# Shaping an antibody interface against a PTS EIIA domain

The starting design was an antibody Fv set against the EIIA type-1 domain of the beta-glucoside-specific PTS component EIIBCA from Bacillus subtilis.

Target sequence: DGVFSAGVMGKGFAIEPEEGEVVSPVRGSVTTIFKTKHAIGITSDQGAEILIHIGLDTVKLEGQWFTAHIKEGDKVAPGDPLVSFDLEQIKAAGYDVITPVIVTN

Starting design: VH: EVQLVQSGAEVKKPGSSVKVSCKASGGTFIVSIFSWVRQAPGQGLEWMGGILVAFDETNYAQKFQGRVTITADESTSTAYMELSSLRSEDTAVYYCARQLVKMRPGGTPEVSWGQGTLVTVSS VL: NFMLTQPHSVSESPGKTVTISCTRSSGNIGDGYVYWYQQRPGSAPTTVIYRNDERPSGVPDRFSGSIDSSSNSASLTISGLKTEDEADYYCQSSSDGGSELVFGGGTKLTVL

Predicted complex (target, then binder):
């Protein structure tokens, strides 16, 4: 899997995490967990295709300070943990932790 | 039915810049990961960098950091690669390659390639 | 980071089987997916194997991919060789952190 940076477009919102954890916003299944673990793809039970990107430009961290709790194919419910990250270290390295969540279909 | 069509061949002088385009048809552009890969005459494939369109997230090979800029234009479904401060050793065929992020359980994250763009750098 | 080493060239007769290796210099070959690309002279690459062993639609089943953890390598096997299989073949994996792509040096397959 490749990892790249992109701008936020289309239908979506952004989260400013207070804690180093991102959870599922929907009931569905995980379709993608990037090797860098900074981005996650989910398809909801209703067919919405959702991409979650933890922080801005965080592909450059190469997975450092990220821990995935899910894998491709896993079923999830709202609130289920997806990825934990070390919020303090990421900010100290100069990265914004704002987390865009977009619907891609 | 994914197709990637690249801009035509270019002849450039040392020290100048070139911008190569890669127009995508088929698939959902916003979930594209584009890579730019070059091939010097008689040589292998060399990754230069890429972009995840949805988040405008770029990453570049260290060798090209500072000289390469990769962008995407959603309104025209086109990815771009610009290489500056050209040298004769930058003479190569430049390919775009696209993988769609798997957004459905049955999706296939195979890679499609553009036809290539020859860039010749000579004085 | 690591390198992916392929033999410079291989040759074999039509109808026979050839295996092209792709050896990872450090870390584990299984830490990332391996893709295989075919490039005929004067043409763009095309994908013949994605994610270690899966074939895109339209790729004949005589092309197969595999991973061997003990030799830290990936392999592309082409059985029932045909003259149209004559091409350069590249393996590709992702860097340790997943942010970059790493290509093997390429293998020229000659079908006699």
């Amino acid at each position: 899997d490749g990892v790249f940076s992109a701008g936020v477009m289309g239908k979506g919102f952004a989260i400013e995490p207070e804690e180093g954890e991102v959870v599922s916003p929907v009931r569905g299944s995980v379709t993608t967990i990037f090797k860098t673990k900074h981005a996650i793809g989910i398809t909801s039970d209703q067919g919405a295709e959702i991409l979650i990107h933890i922080g801005l430009d965080t592909v450059k961290l190469e997975g450092q300070w990220f821990t995935a709790h899910i894998k491709e194919g896993d079923k999830v419910a709202p609130g289920d943990p997806l990825v934990s990250f070390d919020l303090e270290q990421i900010k100290a390295a100069g990265y914004d932790v704002i987390t865009p969540v977009i619907v891609t279909n | 039915e994914v197709q990637l069509v690249q801009s035509g061949a270019e002849v450039k002088k040392p020290g100048s810049s070139v911008k190569v385009s890669c127009k995508a048809s088929g698939g959902t552009f916003i979930v594209s990961i584009f890579s730019w890969v070059r091939q010097a005459p008689g040589q292998g494939l060399e990754w230069m960098g890429g972009i995840l369109v949805a988040f405008d997230e770029t990453n570049y090979a260290q060798k090209f950091q500072g000289r390469v800029t990769i962008t995407a234009d959603e309104s025209t479904s086109t990815a771009y690669m610009e290489l500056s401060s050209l040298r004769s050793e930058d003479t190569a065929v430049y390919y775009c390659a696209r993988q769609l992020v798997k957004m459905r359980p049955g999706g296939t994250p195979e890679v499609s390639w553009g036809q290539g763009t020859l860039v010749t750098v000579s004085s | 980071n690591f390198m992916l080493t392929q033999p410079h060239s291989v040759s074999e007769s039509p109808g026979k089987t050839v295996t092209i290796s792709c050896t990872r210099s450090s870390g584990n070959i299984g830490d990332g997916y391996v893709y295989w690309y075919q490039q005929r002279p004067g043409s763009a690459p095309t994908t013949v194997i994605y994610r270690n062993d899966e074939r895109p639609s339209g790729v004949p089943d005589r092309f197969s991919g595999s991973i061997d953890s003990s030799s830290n390598s990936a392999s592309l096997t082409i059985s029932g060789l045909k003259t149209e299989d004559e091409a350069d073949y590249y393996c590709q994996s992702s860097s340790d952190g997943g942010s970059e792509l790493v290509f093997g040096g390429g293998t020229k397959l000659t079908v006699l």

All structures and changes in binding described here were computed from predicted interfaces, not measured. Numbering is sequential along each chain and follows no antibody scheme.

Heavy F55 in CDR-H2 rested on a largely nonpolar patch formed by target strand residues L51, H53, P100 and I102. Beside it, heavy E57 hydrogen-bonded to target H38, H53 and the backbone of T58 and V59. CDR-H3 lay along the strands, with heavy M103 against target G41, E49, I50 and L51. The light chain met the charged target loop residues K35, E62 and E72. This design served as the first lead.

## Mutant 1

Heavy T28K + I33T + D56G scored about level with the starting design and was not kept. Heavy K28 in CDR-H1 formed a salt bridge with target E49, while heavy T33 lost the isoleucine's packing on target F34. Heavy position 56 had no stable contact either way. The gain and loss may have cancelled, or both may have been minor.

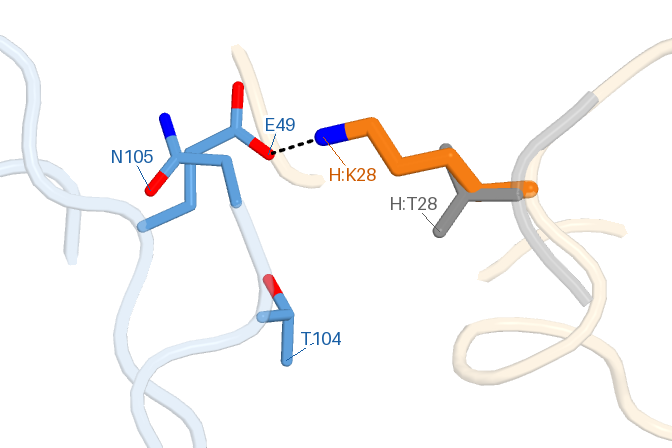
Heavy T28K near target E49, T104 and N105, with the old side chain gray, the new one orange and target residues blue. In every panel, a dashed line is a polar contact in that particular model; a bond that most other predictions lack is treated as absent in the text.

## Mutant 2

Heavy V53Q + D56Y + T58P came out behind in the prediction. Heavy Y56 reached target V8 and heavy Q53 grazed target M9, but heavy position 58 lost its backbone hydrogen bond to target K60. Proline restricts the backbone and lacks an amide hydrogen, which may have suited this stretch of CDR-H2 poorly.

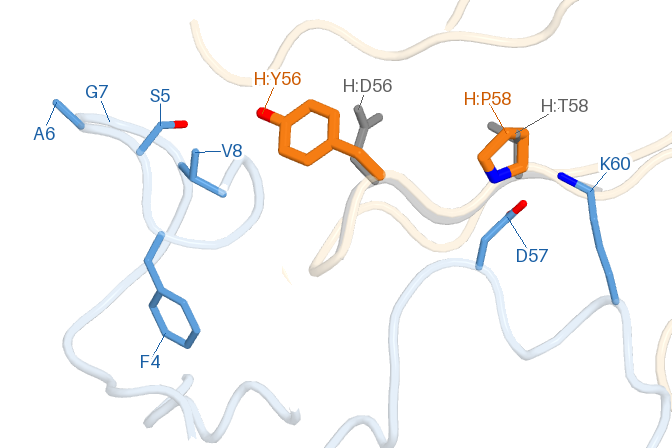
Heavy T58P + D56Y with target V8, D57 and K60.

## Mutant 3

Heavy A54M + D56E was far inferior by the score. The alanine had only skimmed the target, whereas methionine pressed on target L51, I102 and T104, and the glutamate met target V8. Elsewhere, heavy K102 lost its salt bridge to target E72. Extra bulk in CDR-H2 may have disturbed how the other loops sat.

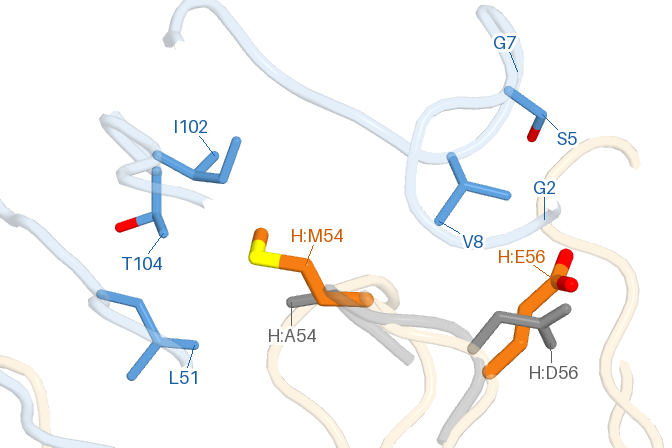
Heavy A54M + D56E with target V8, L51, I102 and T104.

## Mutant 4

Heavy I51F + F55S + M103S was expected to reduce affinity sharply. The complex could not be modelled reliably, so its contacts were unknown. Heavy I51 had made no lasting contact, but heavy F55 and M103 had both covered the surface around target L51. Small, polar serines probably could not replace that packing.

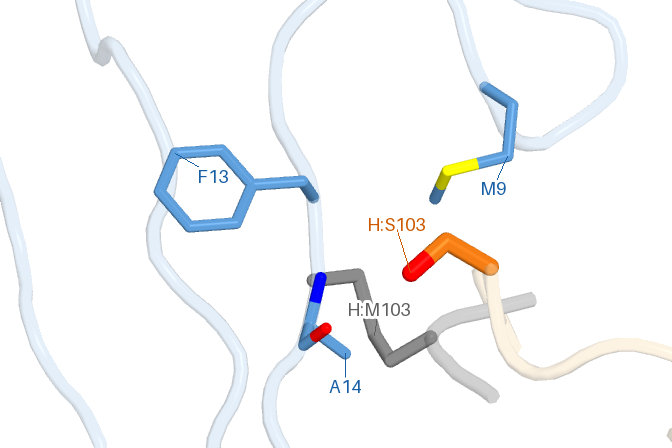
Heavy M103S with target M9, F13 and A14, the old binder overlaid on the new pose.

## Mutant 5

Heavy F55Y + V101L + light Y33H fell behind the current lead in the prediction. Heavy Y55 stayed on the patch and added hydrogen bonds to the backbone of target L51 and P100. Heavy L101 kept target F34 but traded target T32 for L51, which heavy M103 no longer covered. Light position 33 stayed clear. The new bonds apparently did not repay the cost of burying a hydroxyl or repacking CDR-H3.

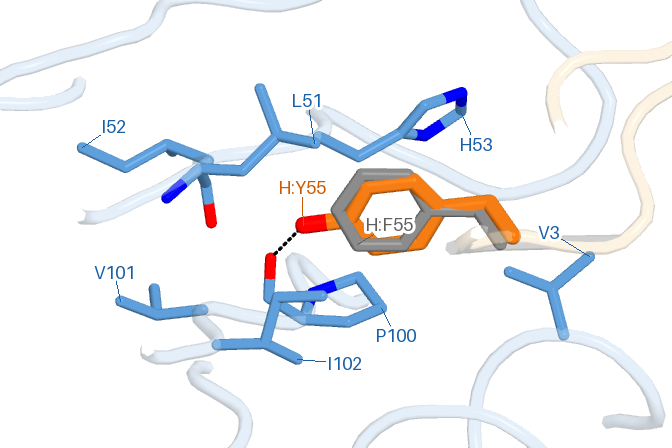
Heavy F55Y with target V3, L51, H53, P100 and I102.

## Mutant 6

Heavy A54L + Q99D + light R51K was inferior by the score. Heavy L54 settled against target G7, L51 and I102, heavy D99 found no partner, and light K51 preserved the salt bridge to target E72. As in mutant 3, enlarging heavy A54 coincided with heavy K102 letting go of target E72.

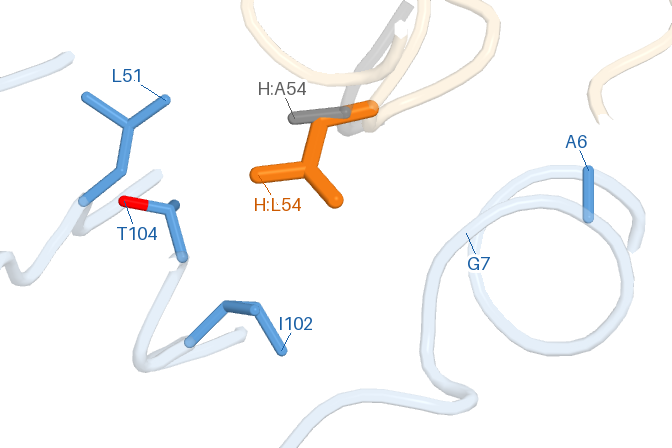
Heavy A54L with target G7, L51 and I102.

## Mutant 7

Heavy L52F + K102P + light S99G came out ahead in the prediction and became the current lead. The binder shifted, and heavy F52 covered target L51 as well as F34. Heavy P102 kept the backbone hydrogen bonds to target T31 and T32 but gave up the salt bridge to target E72. Light G99 lost the serine's hydrogen bond to target E62. Wider aromatic packing, a stiffer CDR-H3 or a more pliable CDR-L3 could each have helped.

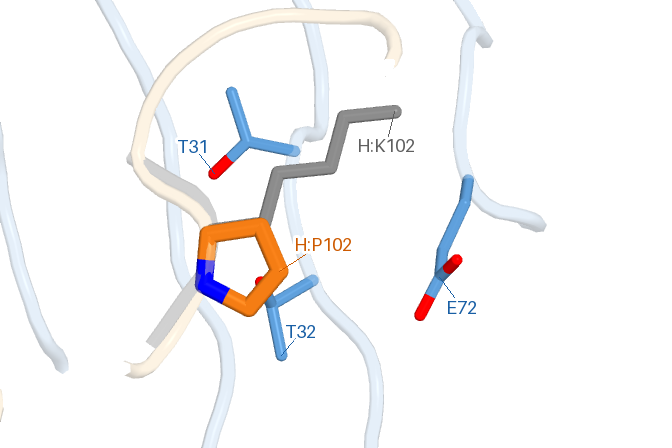
Heavy K102P with target T31, T32 and E72.

## Mutant 8

Heavy G107A + light G32A + light S95G was expected to reduce affinity relative to the new lead. Neither alanine gained a contact, and light G95 lost the backbone hydrogen bond to target K35. Glycine here may have loosened a part of CDR-L3 that needed to hold its shape.

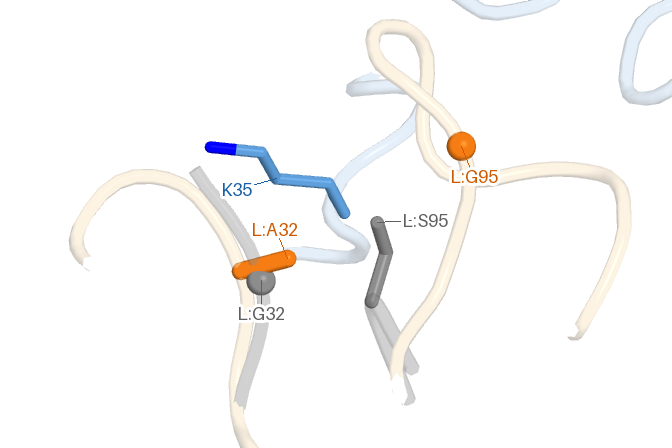
Light S95G + G32A with target K35, the old binder overlaid on the new pose.

## Mutant 9

Heavy V31T + light S94L was slightly superior by the score, and both replacements were carried forward. Heavy T31 lay against target T104 as the valine had. Light L94 added packing on target K35, whose long aliphatic stem suits a nonpolar neighbor. CDR-L1 lost contacts with that lysine, perhaps limiting the gain.

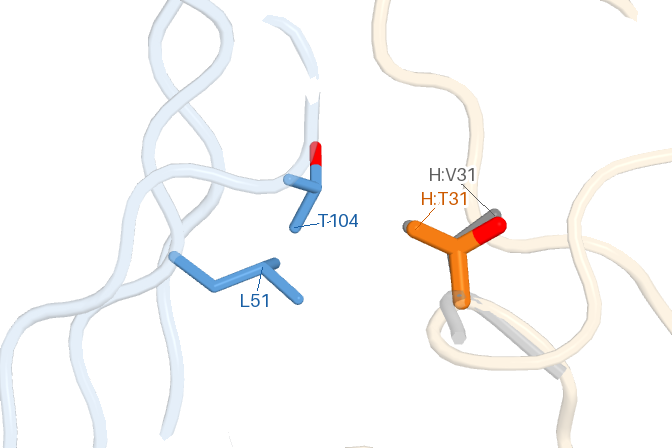
Heavy V31T with target L51 and T104.

## Mutant 10

Heavy N59D + P105T + light L94Y finished far behind in the prediction. Heavy D59 still touched target V59 but brought a negative charge close to target E62. Heavy T105 lost the proline's packing on target T43, and light Y94 only brushed target K35. Repulsion and poorer packing plausibly added up.

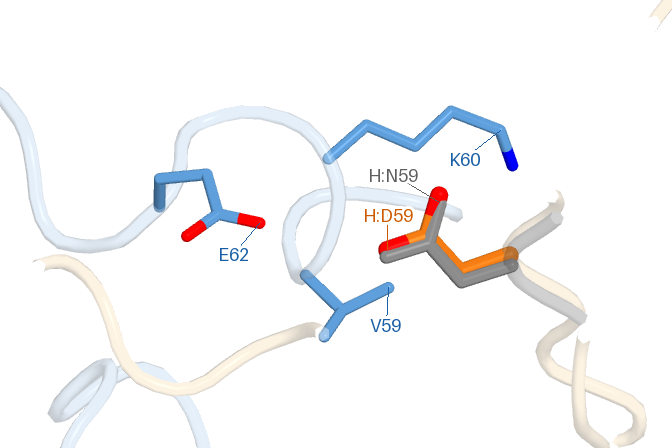
Heavy N59D with target V59, K60 and E62.

## Mutant 11

Heavy I30S + P102K + light G99S scored below the current lead. Heavy position 30 moved from target T104 to M9. The two reversions restored the heavy K102 salt bridge to target E72 and the light S99 side-chain bond to target E62. However, light S95 and D96 lost hydrogen bonds to target E62 and K35, respectively, suggesting a poorer fit for CDR-L3.

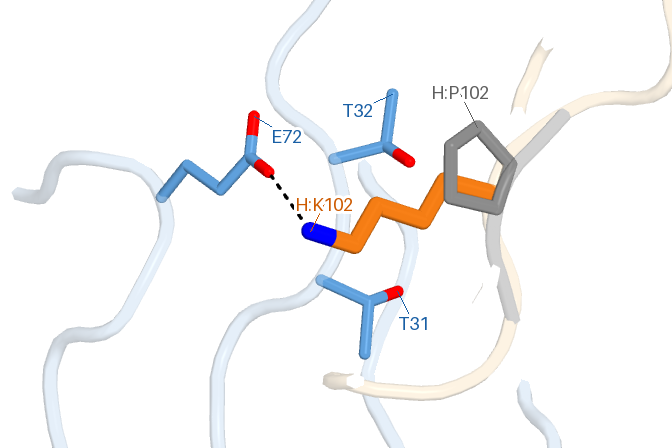
Heavy P102K with target T31, T32 and E72.

## Mutant 12

Heavy I33T + F52L + P102K left predicted affinity about unchanged, so the lead stood. Heavy T33 released target F34, and heavy L52 kept target F34 but lost L51 and H53. The salt bridge regained between heavy K102 and target E72 may have compensated.

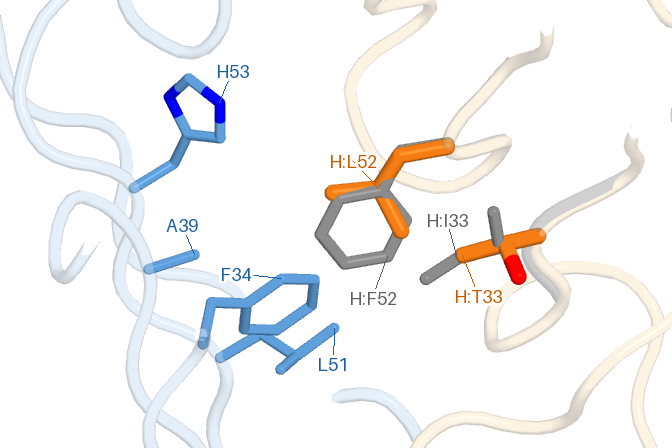
Heavy F52L + I33T with target F34, L51 and H53.

## Mutant 13

With heavy A54L + N59K + P102Q, affinity was expected to fall. Heavy K59 paired with target E62, and heavy L54 lay against target V8, L51 and I102. However, heavy F52 came away from target L51 and H53, and heavy Q102 lacked the backbone bond to target T32. Bulk at heavy position 54 again may have displaced other contacts.

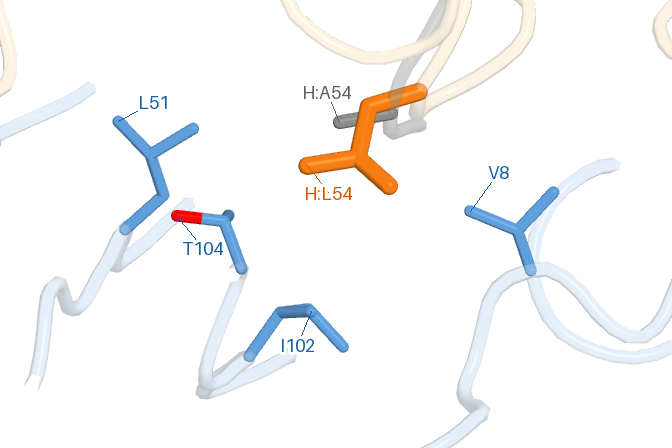
Heavy A54L with target V8, L51, I102 and T104.

## Mutant 14

Heavy I33T + V101I + light E100R was superior by the score and became the current lead. Light R100 turned a like-charge approach to target E62 into a salt bridge. Heavy I101 held target T32 and F34 with a slightly larger side chain, while heavy T33 gave up target F34. Charge reversal offered the simplest explanation, although it was never tested alone.

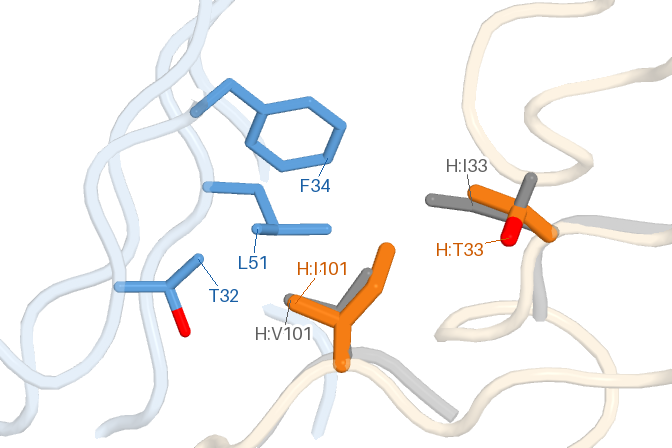
Heavy V101I + I33T with target T32, F34 and L51.

## Mutant 15

Heavy F52L + P102K roughly tied with the new lead in the prediction and was not adopted. Packing on target L51 and H53 was again exchanged for a salt bridge to target E72. Since undoing these two replacements cost little, light S99G may have mattered most in mutant 7, though the background had since changed.

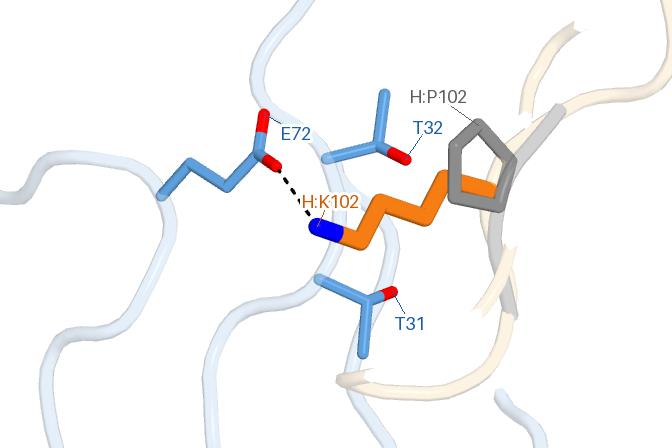
Heavy P102K beside target T31, T32 and E72.

## Mutant 16

Heavy M103Q + light D96K was expected to reduce affinity. Light K96 retained the backbone bond to target K35. Heavy Q103 hydrogen-bonded to target T104 but left target I50 and L51, and neighboring heavy R104 lost its salt bridge to target E49. A polar amide was probably a poor substitute for methionine on this surface.

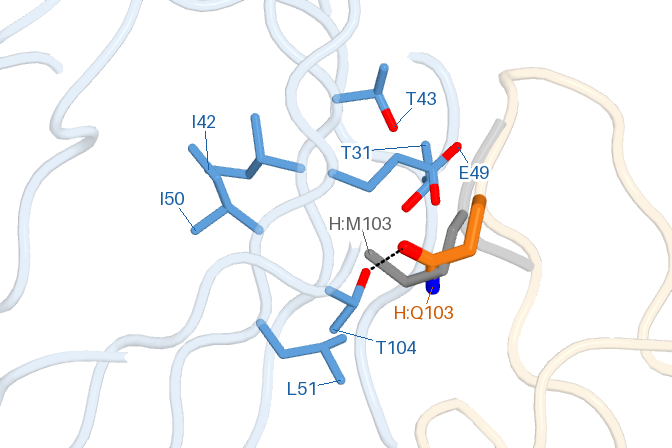
Heavy M103Q with target T43, E49, I50, L51 and T104.

## Mutant 17

Heavy F55T + E57Y was far inferior by the score. No dependable binding arrangement emerged. The mutant removed both the ring on the nonpolar patch and the carboxylate that bonded to target H38, H53, T58 and V59. CDR-H2 had likely lost its anchors, though their separate contributions remained unknown.

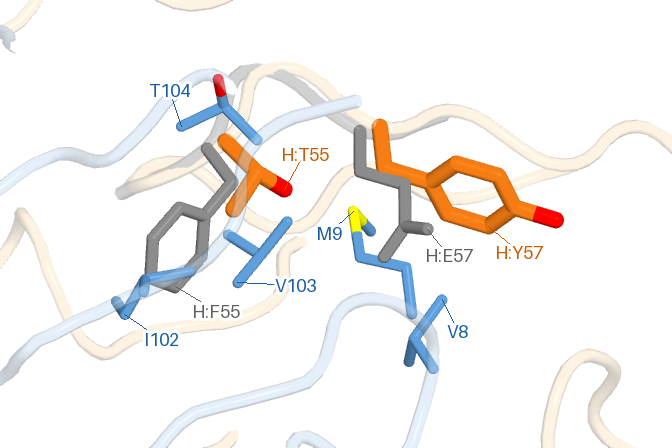
Heavy E57Y + F55T with target V8, M9, I102 and T104, the old binder overlaid on the new pose.

## Mutant 18

Heavy A54V + P105T + light G32W came out far behind in the prediction. Light W32 gained packing on target K35, but heavy V54 made only glancing contact and heavy T105 again left target T43. Heavy F52, E57 and T58 lost contacts with target H53, H38 and K60, respectively, suggesting that CDR-H2 sat less well.

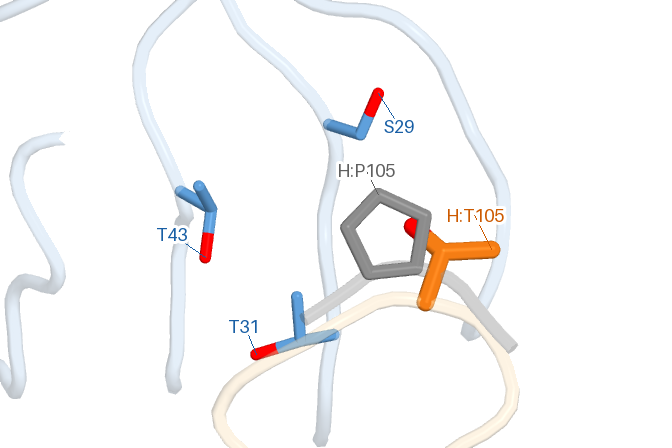
Heavy P105T with target S29, T31 and T43.

## Mutant 19

Heavy F52L + P102K + light G99A was slightly inferior by the score. The heavy replacements repeated the neutral trade of mutant 15, which pointed to the alanine as the small cost. Light A99 rested on target V59 and E62 but lacked the glycine's backbone bond to the latter. Light D96 and G97 also lost backbone bonds, so glycine probably allowed a better loop shape.

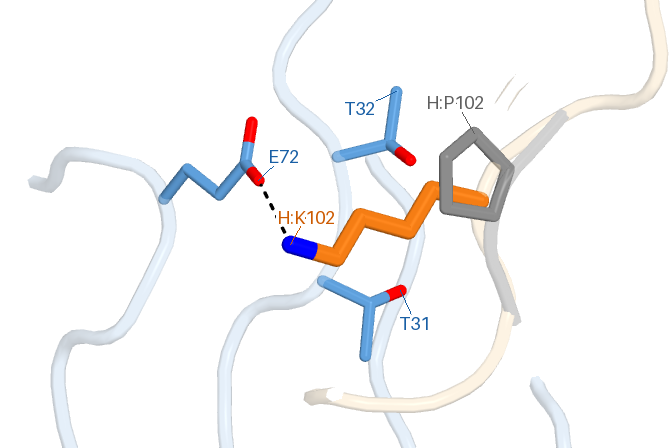
Heavy P102K near target T31, T32 and E72.

## The final design

Mutant 14 was the best overall, far ahead of the start in the prediction and with a confidently modelled interface. It carried heavy V31T + I33T + L52F + V101I + K102P and light S94L + S99G + E100R.

Final design: VH: EVQLVQSGAEVKKPGSSVKVSCKASGGTFITSTFSWVRQAPGQGLEWMGGIFVAFDETNYAQKFQGRVTITADESTSTAYMELSSLRSEDTAVYYCARQLIPMRPGGTPEVSWGQGTLVTVSS VL: NFMLTQPHSVSESPGKTVTISCTRSSGNIGDGYVYWYQQRPGSAPTTVIYRNDERPSGVPDRFSGSIDSSSNSASLTISGLKTEDEADYYCQSLSDGGGRLVFGGGTKLTVL

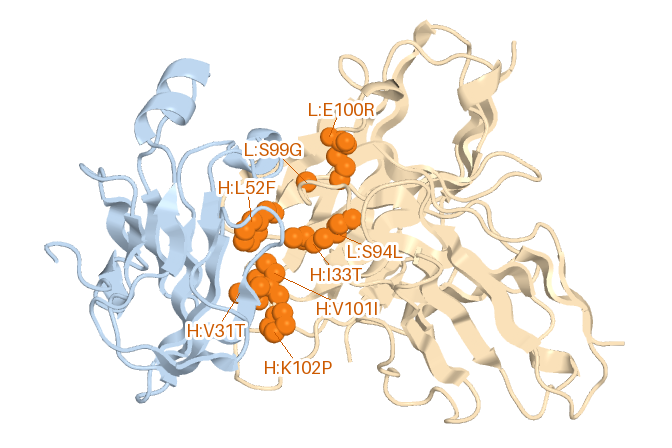
The final complex, with the target pale blue, the binder pale orange and side chains that differ from the start as orange spheres.

## What this target wanted from a binder

The predictions favored nonpolar cover around target L51 and F34, supplied by phenylalanine at heavy 55, methionine at heavy 103 and a beta-branched side chain at heavy 101. They also favored keeping heavy E57 for its hydrogen bonds, heavy R104 opposite target E49, and heavy P105 against target T43. Heavy positions 52 and 102 did about equally well as phenylalanine with proline or leucine with lysine, and the packing of heavy I33 appeared dispensable.

In the light chain, the favored CDR-L3 placed L94 against target K35, retained S95, used G99 to bring its backbone to target E62, and offered that glutamate the positive charge of R100.

The predictions disfavored mutants that enlarged heavy A54, put polar groups at heavy 55 or 103, or added negative charge near target E62. Because replacements came in groups, these preferences remained inferences. New contacts often failed to pay when established ones were lost elsewhere.